# Fitting a nanobody to a DUF1353 protein

How can one binder suit a surface where acidic, basic and nonpolar side chains sit close together? Burying a nonpolar group can pay, but a polar group stripped of water needs a new partner. This is the problem a nanobody faces on a DUF1353 domain-containing protein from Hyphomicrobiales. Every structure and binding verdict here comes from prediction, not measurement.

Target: MRHNAFSDQIRLSRRFAGRFITNVIALAVATAAGCTSIDYQKLTTGEISGSLFVMWVGEGNNSGDGSFLFVPDPHDPLIFHRADPAAPGSTIKPGLMYTDGGSIPKIAQVFKGLSPWGYAPAYMIHDWIFIAHHCIVDGSTEKRFDQVRGIGFDDSAAILGEAIKALIATHQVAPNDVAPTAITAAVGSAVAKNLWDEKGACKSLQVSAKDIASAEAAIPGSTSKAQNLRTFQIPEAVTPSIRAVKPAKIIARLSF

Starting nanobody: EVQLVESGGGLVQPGGSLRLSCAASGFILSRHVSSWVRQAPGKGLEWIGRISASGGTIYNPSLKSLVTISRDNSKNTLYLQMNSLRAEDTATYYCATRPPIQLVGDFDYWGQGTTVTVSS

Numbering runs sequentially along each chain, without an antibody scheme. Each variant is compared with its parent, the best design so far.

## A53D and V104L

Binder A53 in CDR2 rests against target T170, and binder V104 in CDR3 against target I251. True or false: A53D with V104L strengthens predicted binding.

False; it gets far weaker, and the parent stays. The variant has no reliable pose. A poorly accommodated charge or added bulk could be responsible, but their effects cannot be separated.

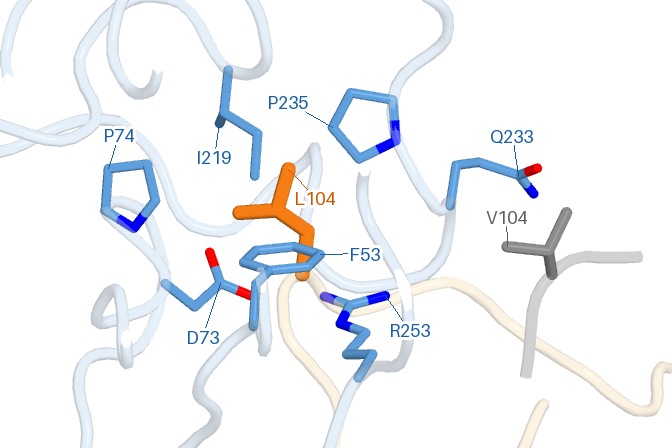
V104L is overlaid on the parent's pose, with the old side chain gray, the new one orange, and target residues including F53, P235 and R253 blue. Each close-up shows one of several predicted models, with close polar atoms joined by dashes; the text follows the consensus of the predictions, so the two can differ.

## I101Y

Binder I101 in CDR3 nestles against target P116, W117 and L254. Does I101Y sacrifice modelled binding strength?

Yes, a large loss is predicted, so isoleucine remains. The variant cannot be placed confidently. This nonpolar patch may suit a compact aliphatic group better than a large ring with a hydroxyl.

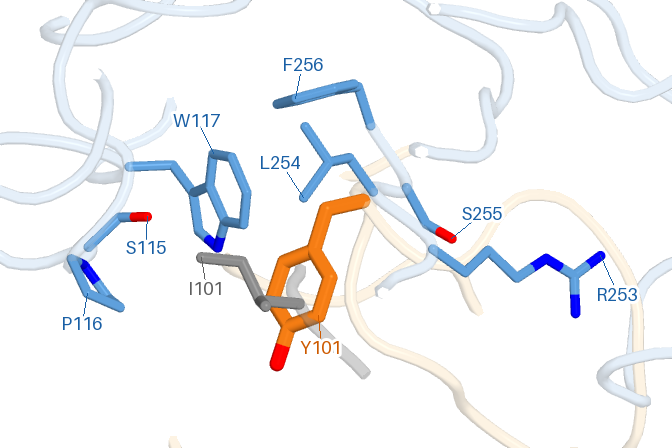
I101Y is laid onto the parent's pose beside target P116, W117 and L254.

## R31E

Binder R31 in CDR1 touches target L114 and H171. It hydrogen-bonds to the H171 backbone and, through its own backbone, to target Q172. How should R31E affect complex formation?

Complex formation is predicted to be disfavoured, and the substitution is dropped. No dependable pose emerges. Shorter and oppositely charged, glutamate probably cannot reproduce arginine's side-chain contacts.

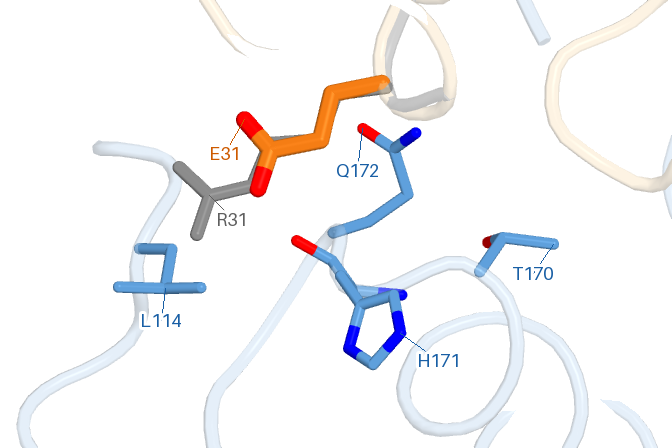
R31E is overlaid on the parent's pose near target L114, H171 and Q172.

## L103F

Binder L103 in CDR3 only grazes target I251 and A252. Suppose L103F is introduced: what happens to binding?

Predicted binding decreases sharply, and the parent stands. The pose is uncertain. The ring may be hard to accommodate, but leucine's light contacts do not explain so large a loss.

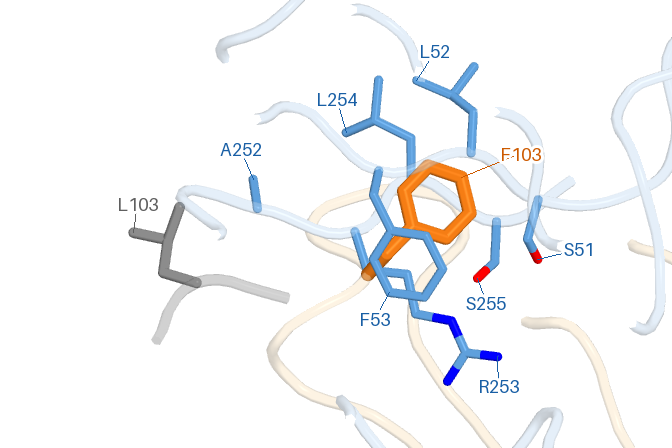
L103F is laid onto the parent's pose among target F53, A252 and R253.

## G56R and R98P

Binder G56 in CDR2 brushes target E47. Binder R98 in CDR3 hydrogen-bonds to target S51 and S255 and lies against target R253 despite their like charges. True or false: G56R with R98P strengthens computed binding.

False; it becomes much weaker, and the pair is discarded. No trustworthy pose results. Proline cannot make arginine's hydrogen bonds and may distort the loop, though this variant alone cannot assign blame.

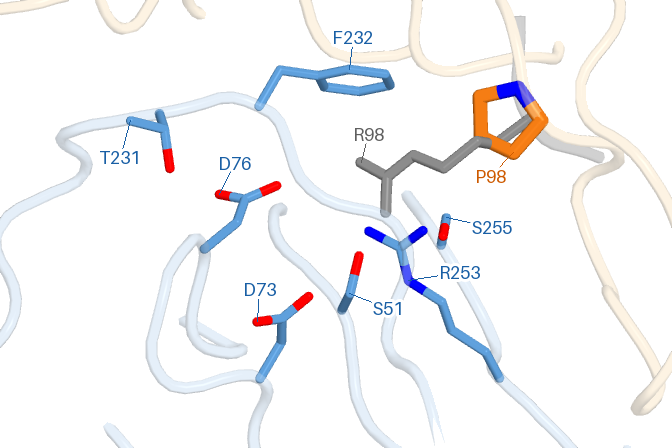
R98P is shown with target residues including S51, R253 and S255.

## R31H and Q102F

Binder R31 contacts target L114, H171 and Q172, while binder Q102 in CDR3 shares a backbone-to-backbone hydrogen bond with target R253. Does R31H with Q102F sacrifice predicted strength?

Yes, a great deal, so neither is kept. The variant lacks a convincing pose. Histidine's shorter reach or phenylalanine's bulk might be at fault.

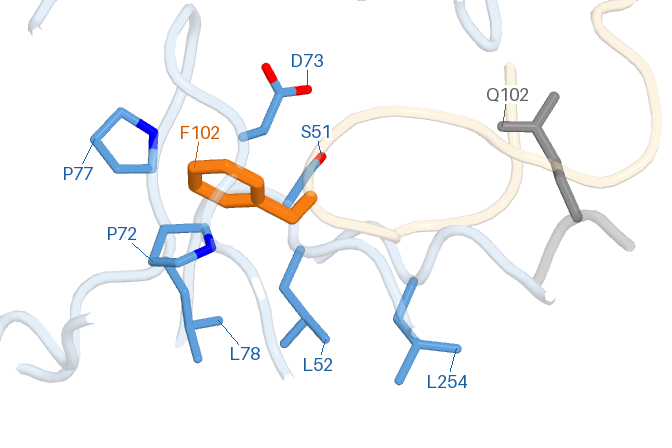
Q102F is overlaid on the parent's pose near target S51, P77 and L254.

## A53L

Binder A53 sets its methyl group against the target's helical T170. What is the expected effect of A53L on complex formation?

Complex formation is predicted to be favoured, and this variant becomes the parent. Leucine retains the T170 contact and also reaches target Q172 and F256. The extra packing apparently outweighs the loss of binder R31's hydrogen bonds to target H171 and Q172. A nonpolar preference here would also fit the earlier variant containing A53D.

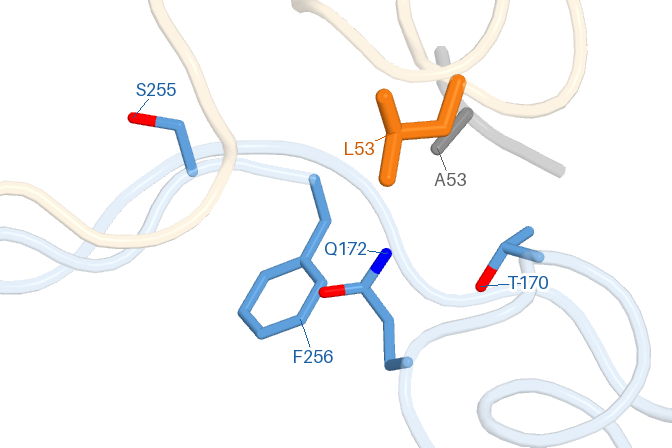
A53L is shown with target T170, Q172 and F256.

## Q102E

Binder Q102 pairs its backbone with that of target R253. If Q102E is introduced, what happens to binding?

Modelled binding decreases steeply, so glutamine stays. No reliable pose supports the salt bridge one might expect with target R253. Glutamate has the same backbone, so the original contact does not explain the result.

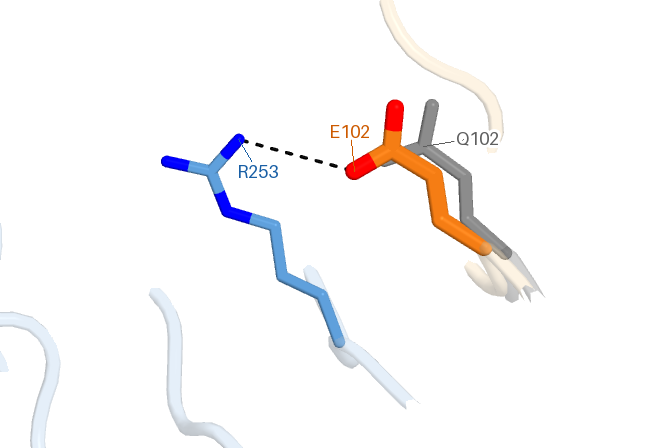
Q102E is shown with target R253.

## G56R

In the current parent, binder G56 has no consistent target contact. True or false: G56R alone strengthens predicted binding.

True, it improves, and G56R is carried forward. The arginine forms a salt bridge with target E47 and both touches and hydrogen-bonds to target H81, which likely explains the gain. This points to R98P as the problem in the earlier pair, although the parent has since changed.

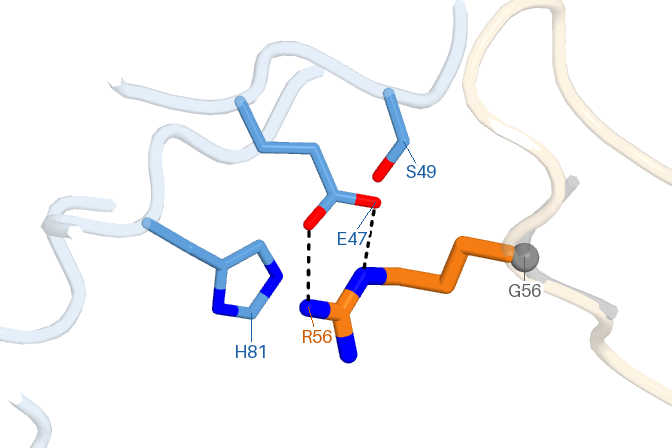
G56R is shown with target E47, S49 and H81.

## R98Y and L103V

Binder R98 hydrogen-bonds to target S51 and S255 and leans on target R253 and S255. Binder L103 skims target I251 and A252. Does R98Y with L103V sacrifice computed binding strength?

Yes, heavily, and the parent is retained. The nanobody shifts, with its Y98 only grazing target R253 and its V103 still skimming the same two residues. Losing arginine's hydrogen bonds is a plausible cause, though neither substitution is isolated.

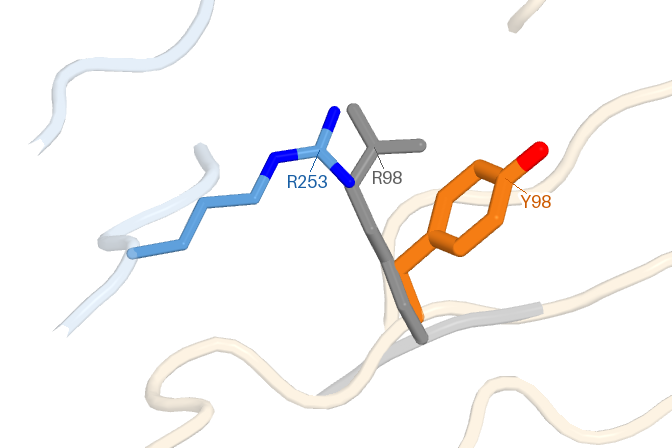
R98Y is shown near target R253, with the parent laid onto the variant's pose.

## R56T and P100L

Binder R56 engages target E47 and H81. Binder P100 in CDR3 touches target Q172 and shares a backbone hydrogen bond with target S255. How should R56T with P100L affect complex formation?

It is predicted to be strongly disfavoured, and both substitutions are dropped. The pose is unresolved. Threonine cannot supply the salt bridge, and replacing proline may loosen CDR3; either could matter.

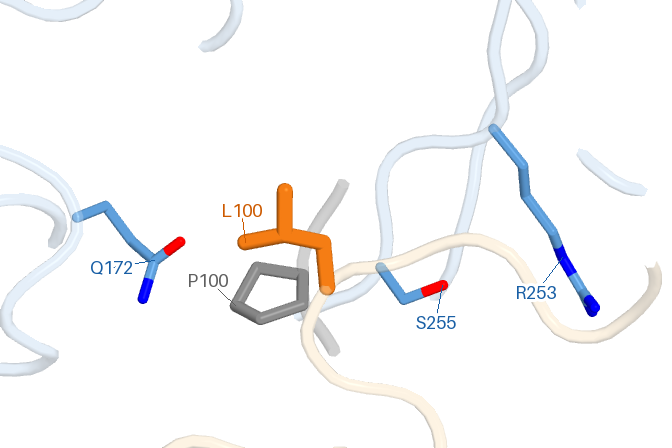
P100L is overlaid on the parent's pose beside target Q172, R253 and S255.

## S52G and I58K

In CDR2, binder S52 sits against target S49, and binder I58 lightly touches target D76. What happens to binding when S52G and I58K arrive together?

Predicted binding increases, and both join the parent. Binder K58 forms a salt bridge with target D76 and hydrogen-bonds to the target H75 backbone, while binder G52 just brushes target F256. Lysine's contacts offer a likely explanation, but glycine may contribute room or flexibility.

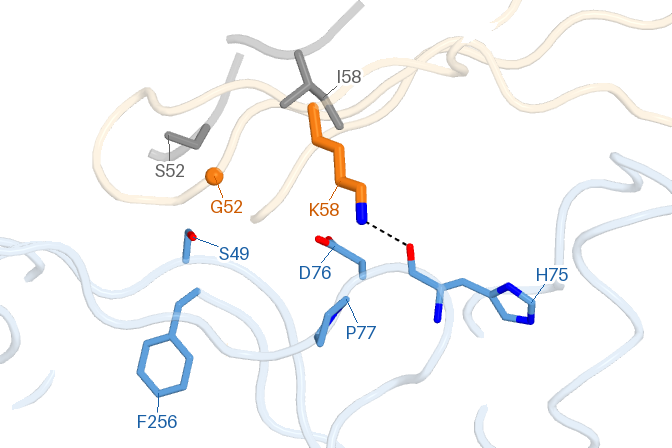
S52G and I58K are shown with target S49, H75, D76 and F256.

## D108L

Binder D108 in CDR3 makes no lasting contact with the target. True or false: D108L strengthens modelled binding.

False; it gets far weaker, so aspartate remains. Leucine also finds no steady partner, but the pose moves and binder R98 loses its packing against target S255. The aspartate may support the loop's shape indirectly.

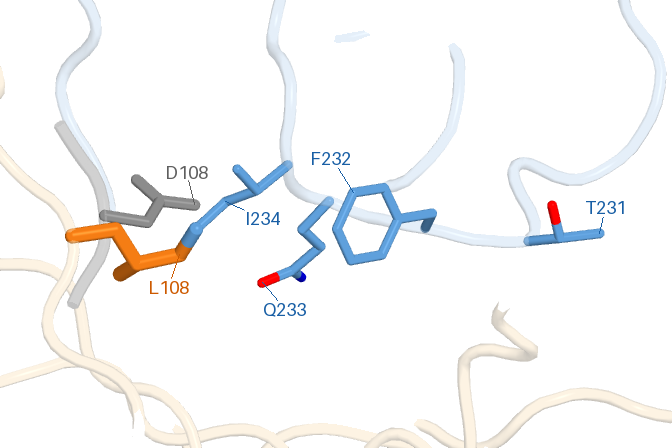
D108L is shown with target T231, F232, Q233 and I234.

## S35N

Binder S35 in CDR1 has no regular partner on the target. Does S35N sacrifice predicted strength?

Yes, strength is expected to fall, and serine stays. Asparagine gains contact with target F232, which does not by itself explain the loss.

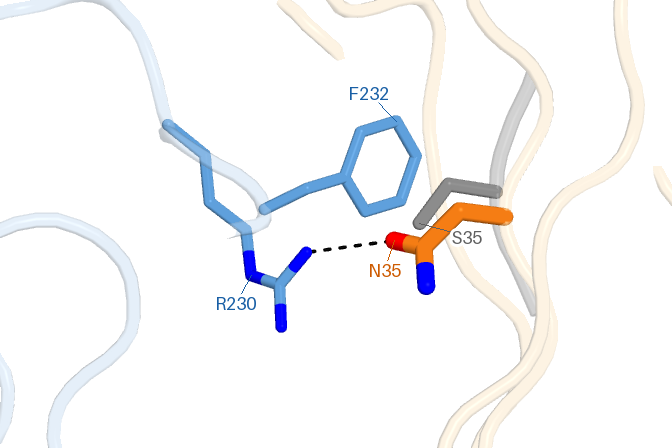
S35N is shown with target R230 and F232.

## What this target wants

The best design carries S52G, A53L, G56R and I58K. It ranks far above the start, with a confidently predicted interface.

Its sequence: EVQLVESGGGLVQPGGSLRLSCAASGFILSRHVSSWVRQAPGKGLEWIGRIGLSGRTKYNPSLKSLVTISRDNSKNTLYLQMNSLRAEDTATYYCATRPPIQLVGDFDYWGQGTTVTVSS

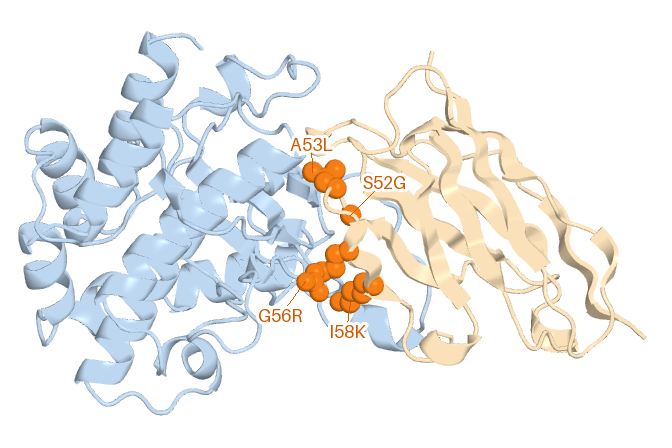
The whole complex shows the target in pale blue and the binder in pale orange, with side chains that differ from the start as orange spheres.

In CDR2, the predictions favour long, positive side chains facing the target's acids: R56 at target E47, and R50 and K58 at target D76, with K58 assessed only alongside G52. Binder S54 adds a hydrogen bond to target E47. Aliphatic side chains supply packing: binder L53 and V33 around target F256, binder I101 at target P116, W117 and L254, and binder V104 at target I251.

The predictions also favour preserving CDR3, where P100 and Q102 pair with the backbone of the target's last strand and R98 hydrogen-bonds to two target serines. They argue against tyrosine at binder position 101, phenylalanine at 103, and glutamate at 31 or 102. Even positions without steady contacts need care, as leucine at 108 and asparagine at 35 both weaken predicted binding.